The target is a TNase-like domain-containing protein from Cytophagales.

Target sequence: MTKKFLKSLLILTIFMVLNEAQANELIDTLKITDFEFKFWIGHQKNLKVNHSYCLLGVGFFRTPIAKNTDSLISTWIENHPDAIVIPVYTFGPTMNIDPNSKQTYCWVVDKSDTLNIHLVRQGAVPGGTMQRPRTSKEMSKKERKTYHDLPNEEVHVSDQAYLDFLEKIKIAEEYARKSKLGIYADKEIDTN

Starting minibinder: MDSSDEYDLITKVFDKYGDDYSESTLMYVLHIVLFGGPKKIKSYIKKNPELKDLFKEFVKILKN

Here is the predicted structure of the unmutated complex.
Amino acid sequence: MTKKFLKSLLILTIFMVLNEAQANELIDTLKITDFEFKFWIGHQKNLKVNHSYCLLGVGFFRTPIAKNTDSLISTWIENHPDAIVIPVYTFGPTMNIDPNSKQTYCWVVDKSDTLNIHLVRQGAVPGGTMQRPRTSKEMSKKERKTYHDLPNEEVHVSDQAYLDFLEKIKIAEEYARKSKLGIYADKEIDTN
Amino acid sequence: MDSSDEYDLITKVFDKYGDDYSESTLMYVLHIVLFGGPKKIKSYIKKNPELKDLFKEFVKILKN
């Protein structure tokens, strides 16, 4: 077997591996057009209703939320038909009666525009709600004694992607506060 | 009823039942009401009669 033949075989093998990885990425892409959203809750069309998608950071009860948040979500989705749904954190079962029940917190992204960040920037929700649940590996020994982790937890995004997202959230919240948008609008005493 | 009024009522249900059920249970029931349809809701209530009142609260809001 000649050196030129072996080099060609190696190059072909590398090319085939790269193409397979690219194809697998495309198969795993979740398109926004495959989802129905109401409020912050998403359902993937044509699948069983035992897997709930939720916008990360939206729908926390007992936290501030602007009244127009559902409108902001629906309008953003309508204006971004090429958006993708990025899973961030999954856990389950969420119900004893359905061992396959799951909940996935997600980002919804169109290029450089992220719906979760957009909502914070508009003052629809505070930035502090955008943290995902911590895993048991992320807890200190002290925290593990007082806080139970969620069942079958899975983190789908890299630490760097998550930290980058949180930095953008910080910037978006600063903008919303300075601009007095949504939940940051002044409650005026009637002066007129 | 517009969607901001529905949201306010849903958050009150979360508040009312927040000490009885985890947030994930509340979210799952709401998800079934939003997307599961009448047959699925009836099936889940039959299998979990303790959740009947929670299902009915969400149905009342979202069908009104």

Every structure here is predicted, and every statement about binding is inferred from those predictions, not measured.

With F35D and L51K, predicted affinity falls sharply. Binder Phe35, on helix 2, lies against the target's Glu36, Ile41 and His43, while Leu51, on helix 4, only grazes target Met95. A carboxylate near Glu36 and Ile41 is plausibly unwelcome, but the mutant has no reliable pose to check.

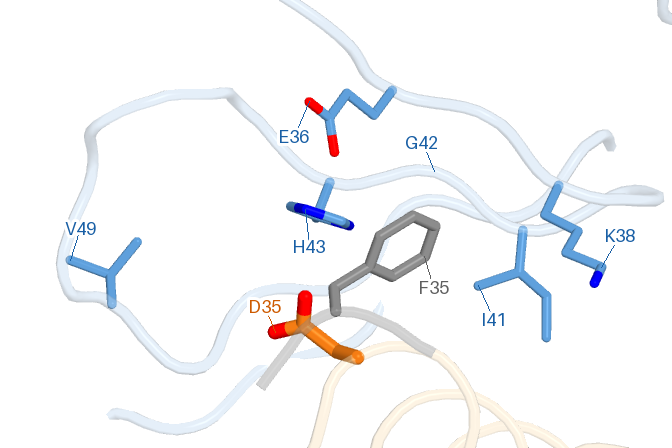
F35D near target Glu36, Ile41 and His43, with the old side chain gray, the new one orange and target residues blue. In every panel, a dashed line is a polar contact in that particular model; the text counts only contacts that most of the models share.

F14V with F35N is also predicted to weaken binding greatly. Val14, on helix 1, keeps the old ring's contact with target Phe61. Asn35 touches target His43 and Val49 but gives up Glu36 and Ile41, so a small neutral amide seems a poor substitute for the ring too.

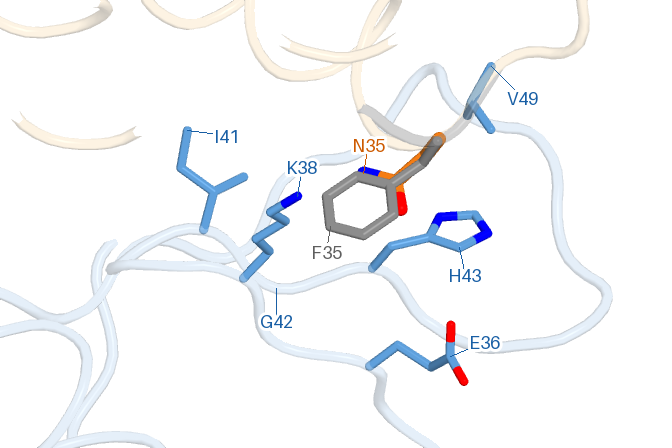
F35N beside target Glu36, Ile41, His43 and Val49.

The L34Q, L62M mutant is far inferior by the score. In the parent sequence, Leu34 on helix 2 rests on target Lys38 and Ile41, and Leu62 on helix 4 meets target Phe39. Putting an amide on that greasy surface may be costly, though without a trustworthy pose this is a guess.

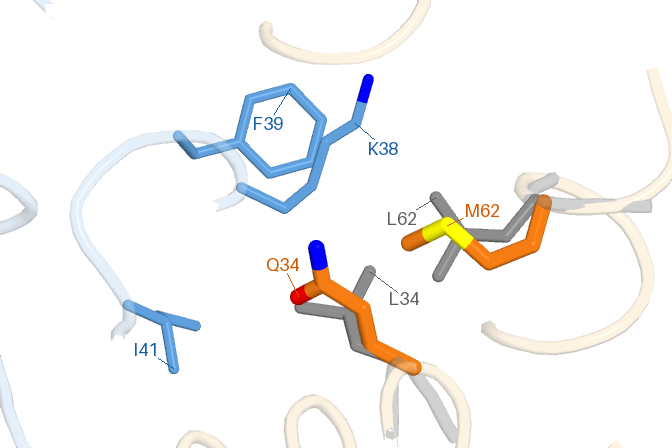
L34Q and L62M overlaid on the parent's pose, with target Lys38, Phe39 and Ile41.

G18E plus Y28H leaves predicted affinity about level. Glu18, on helix 1, forms a salt bridge to target Arg62, which glycine hardly reached. On helix 2, His28 trades the tyrosine's hydrogen bond to target Asp98 for bonds to Thr94 and the backbone of Val49 and Asn50. The added polar contacts bring no net gain, and the parent sequence stays.

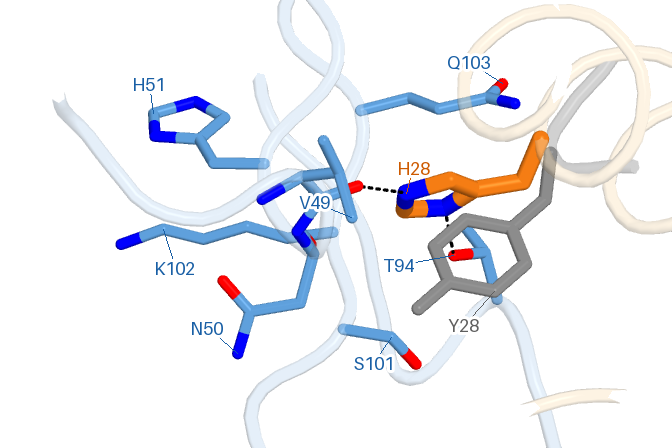
Y28H among target Val49, Asn50, Thr94 and Ser101.

With Y28F and H31Y, predicted affinity increases. Phe28 loses the bond to target Asp98 but sits against Asn50, Ser52, Thr94 and Ser101. Tyr31, also on helix 2, keeps the histidine's packing on target Ile41, His43, Val49 and Ser52, and replaces its hydrogen bond to Ser52 with bonds to His43 and the backbone of Asn50 and His51. The longer side chain appears to reach polar partners while its ring stays packed. Both swaps enter the parent sequence.

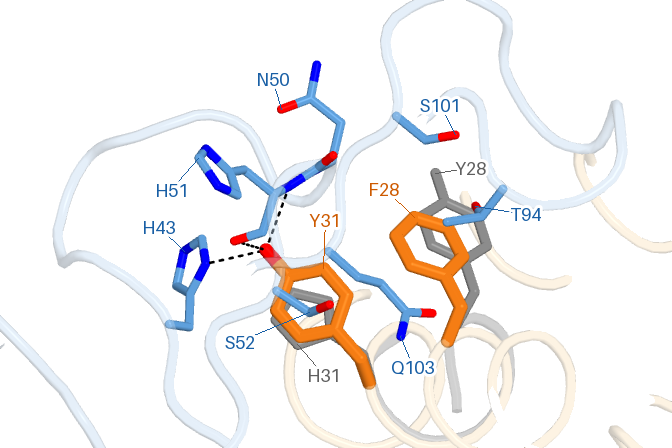
H31Y and Y28F with target His43, Asn50, His51, Ser52 and Thr94.

Y7K with Y31I underperforms by a wide margin in silico. On helix 1, Tyr7 covers target Phe39, Trp40, Ile65, Thr69 and Asp70, whereas lysine meets Trp40, Phe60 and Asp70. Ile31 retains only target Ile41 and Ser52, and its side chain cannot hydrogen-bond. Either loss could matter.

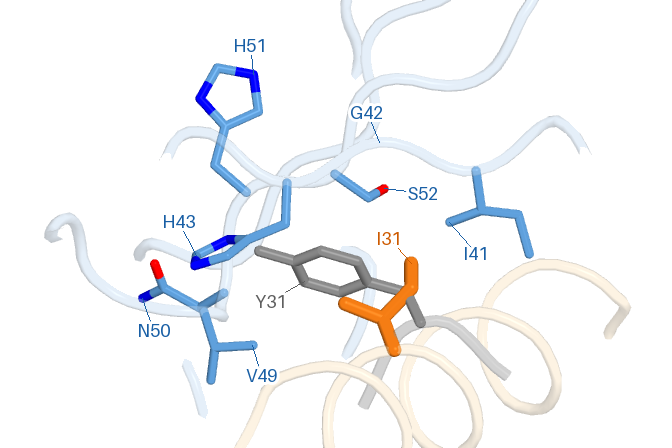
Y31I facing target Ile41, His43, Asn50 and Ser52.

Pairing S22A with Y31I again makes predicted affinity fall steeply. Binder position 22, in a loop, has no lasting target contact as either residue, while Ile31 again shrinks the footprint to target Ile41 and Ser52. That points to Y31I: hydrophobic bulk alone apparently cannot replace this tyrosine.

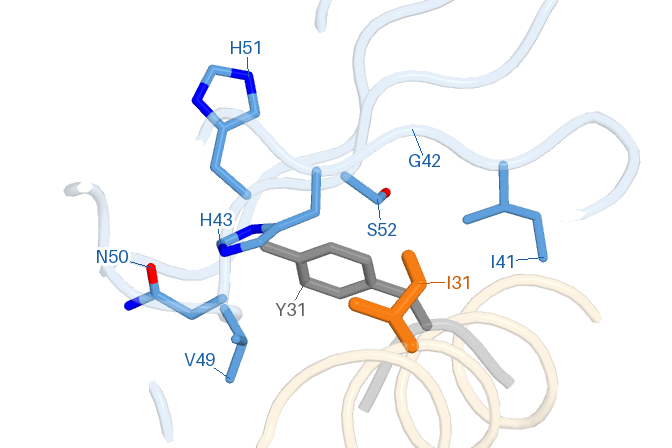
Y31I alongside target Ile41, Val49, His51 and Ser52.

Y7F combined with Y31H is inferior by the score. Phe7 touches the same target residues as the tyrosine. His31 hydrogen-bonds to target Ser52 and the Val49 backbone but lacks Tyr31's bonds to His43, Asn50 and His51, making it the likelier cause.

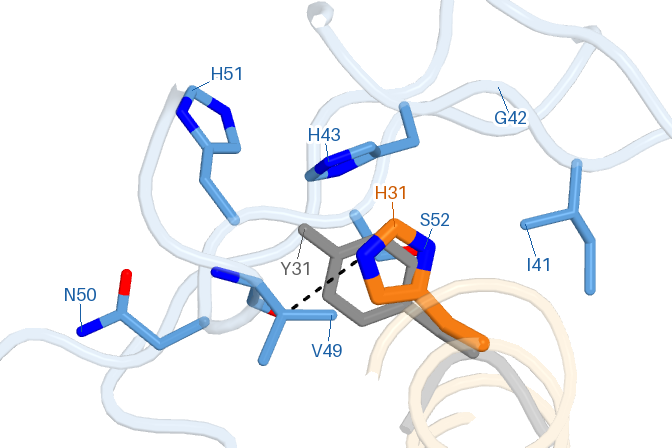
Y31H near target His43, Val49, Asn50 and Ser52.

Predicted affinity decreases drastically with D19W and F35Q. The swaps remove Asp19's salt bridge from helix 1 to target Arg62 and the Phe35 ring that covers target Ile41 and His43. No dependable pose emerges, although the result fits the earlier polar replacements at 35.

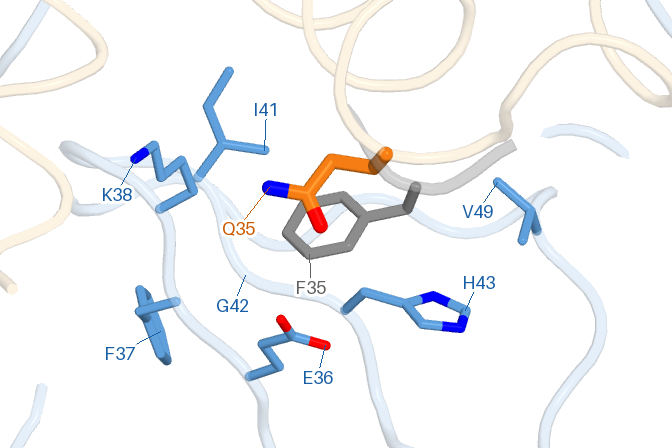
F35Q overlaid on the parent's pose, with target Glu36, Ile41 and His43.

The Y7F, D15S mutant outperforms the parent sequence in silico. Phe7 preserves the packing around target Phe39, Trp40 and Ile65, so the hydroxyl looks dispensable. Ser15, on helix 1, gives up a salt bridge to target Arg62 and just brushes Phe61. Elsewhere, binder Ser3 gains a hydrogen bond to target Lys38, and binder Met27 picks up target Trp40. The local contacts don't explain the gain, and neither swap can claim it alone. Both are carried forward.

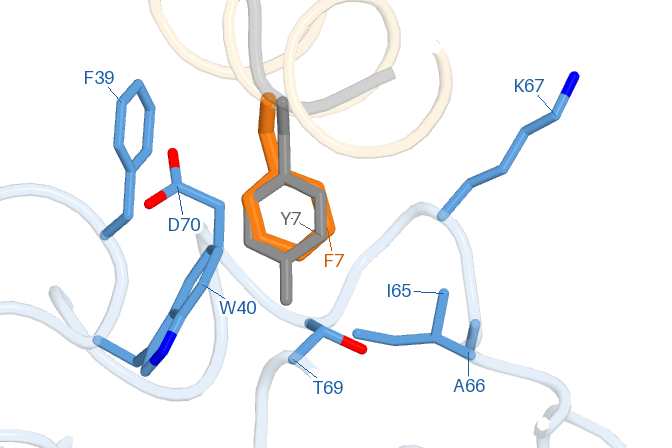
Y7F beside target Phe39, Trp40, Ile65 and Asp70.

F28S with L30I is predicted to weaken binding. Ser28 hydrogen-bonds to target Thr94 and still touches Met95, but loses Asn50, Ser52 and Ser101. Ile30, on helix 2, keeps target Ile41 and lets go of Trp40. The new bond probably cannot repay the lost packing.

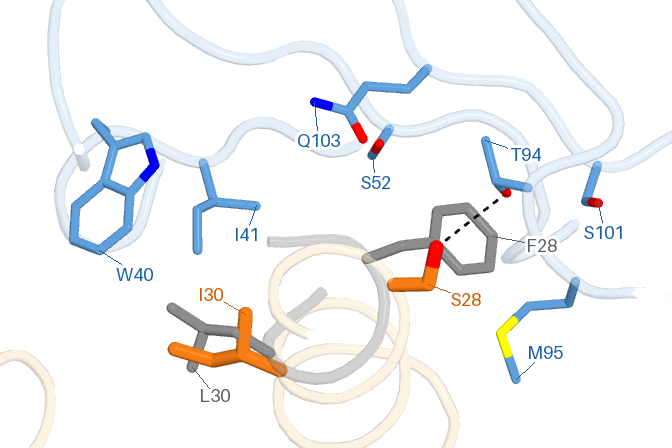
F28S and L30I with target Trp40, Ile41, Thr94 and Met95.

Y31R plus F35L makes predicted affinity fall a long way. Both rings that cover target Ile41, His43 and Val49 go at once. Arginine can donate hydrogen bonds but is charged and flexible, and leucine offers less flat surface. The pose is too uncertain to say more.

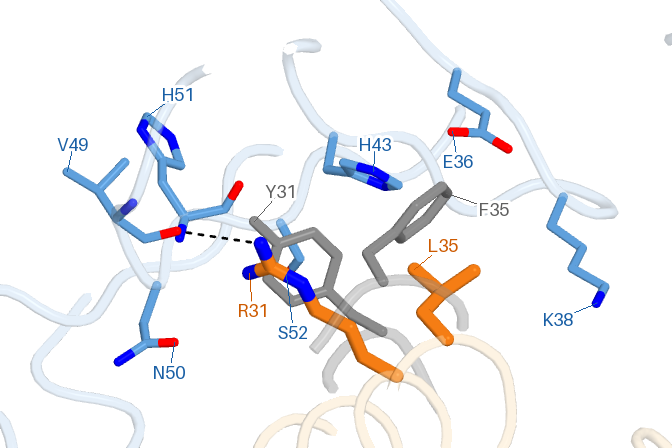
Y31R and F35L near target Glu36, His43, Val49 and Asn50.

S3G with Y44V is roughly even by the score. Gly3, on helix 1, loses the serine's hydrogen bonds to target Lys38 and Asp70. Val44, on helix 3, loses the bond to target Asp98 and only skims Met95 and Ile97. New bonds from binder Asp2, Ser4 and Ser24 may compensate. The parent sequence is retained.

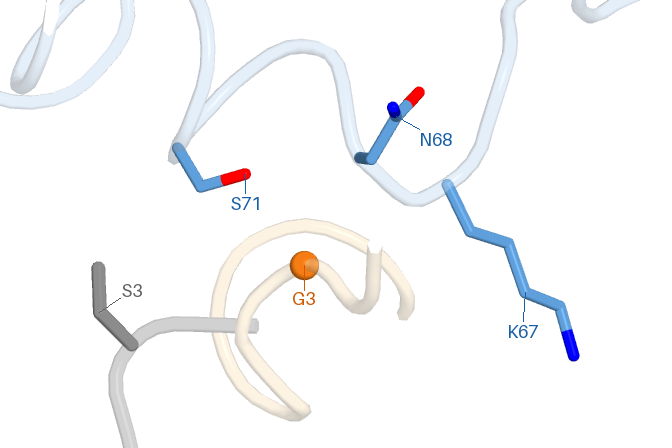
S3G, with the old binder overlaid on the new pose, near target Lys67, Asn68 and Ser71.

For F28A with Y31S, predicted affinity decreases greatly. Ala28 holds only target Met95, and Ser31 scarcely reaches target Ile41, Val49 and Ser52. Serine has a hydroxyl, as tyrosine does, but is presumably too short to deliver it to the same partners.

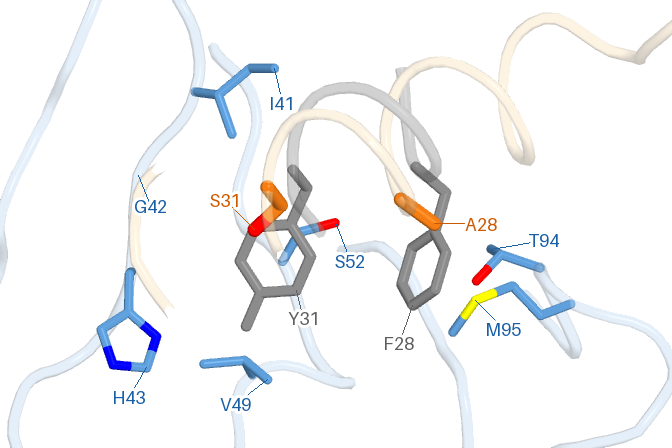
Y31S and F28A with target Ile41, Val49, Ser52 and Met95.

F7P and F14V together underperform in silico. Pro7 makes no consistent target contact, and Val14 keeps target Phe61 but drops Trp40. Binder Ser3 and Glu6 also lose their polar links to the target, perhaps because proline, lacking a backbone NH, disturbs the start of helix 1.

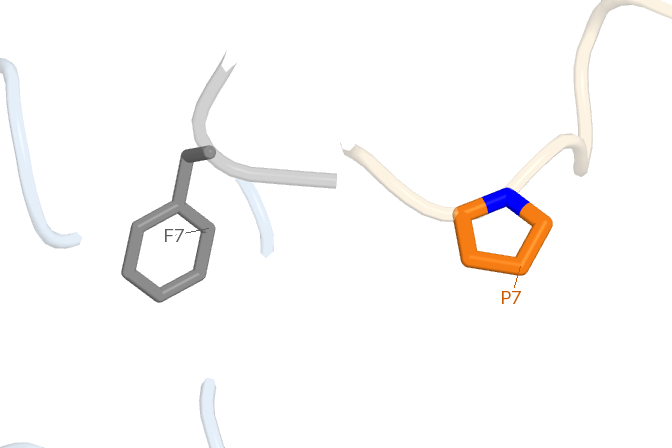
F7P, with the old binder overlaid on the new pose and no target residue close enough to draw.

The T11S, F35L mutant is much inferior by the score. Thr11, on helix 1, makes only glancing contact with target Ile65, and serine has no steady partner. Leu35 keeps target Glu36 and His43 but loses Ile41 and Val49, and the binder's salt bridges to Lys38 and Arg62 disappear. F35L is the stronger suspect, suggesting that this site needs more than hydrophobicity.

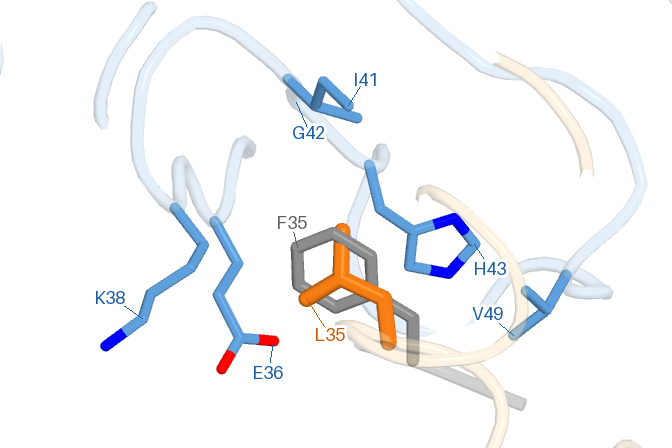
F35L beside target Glu36, Ile41, His43 and Val49.

With E6M and F7H, predicted affinity falls. Met6, on helix 1, stays on target Phe39 but forfeits the salt bridge to Lys38. His7 gains a hydrogen bond to target Asp70 while losing Phe39 and Thr69, apparently a poor exchange overall.

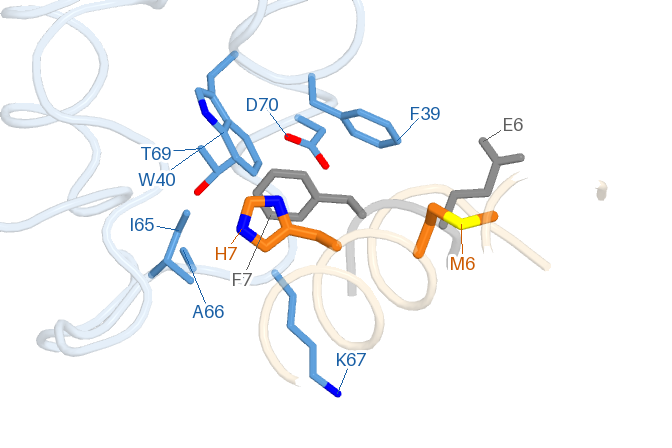
F7H and E6M with target Phe39, Trp40, Thr69 and Asp70.

The best design carries Y7F, D15S, Y28F and H31Y. It is far superior to the start by the score, and its interface is predicted with confidence.

Final sequence: MDSSDEFDLITKVFSKYGDDYSESTLMFVLYIVLFGGPKKIKSYIKKNPELKDLFKEFVKILKN

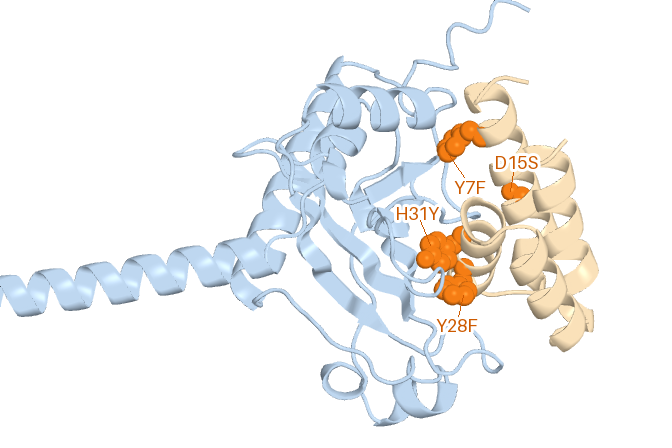
The whole final complex, with the target pale blue, the binder pale orange and side chains that differ from the start as orange spheres.

The predictions favor a binder that presents aromatic rings along helix 2, though the swaps all come in pairs, so single-position preferences are inferences. Position 31 does best as tyrosine, packing on target Ile41 and Val49 while bonding to His43 and the Asn50 and His51 backbone. Position 35 favors phenylalanine over target Ile41 and His43. Position 28 suits a ring near target Thr94 and Ser101, with phenylalanine in the best design and tyrosine or histidine tolerated. Binder Met27, Leu30 and Leu34 supply the surrounding hydrophobic contacts.

On helix 1, the predictions favor phenylalanine or tyrosine at 7 and phenylalanine at 14, against the patch formed by target Phe39, Trp40, Phe61 and Ile65. Binder Glu6 and Asp19 pair with target Lys38 and Arg62, while positions 3, 15, 18 and 44 look more forgiving. Avoid small, aliphatic or charged residues at 31 and 35, amides at 35, tiny side chains at 28, and lysine, histidine or proline at 7. Above all, avoid trading a well-packed ring for a lone hydrogen bond.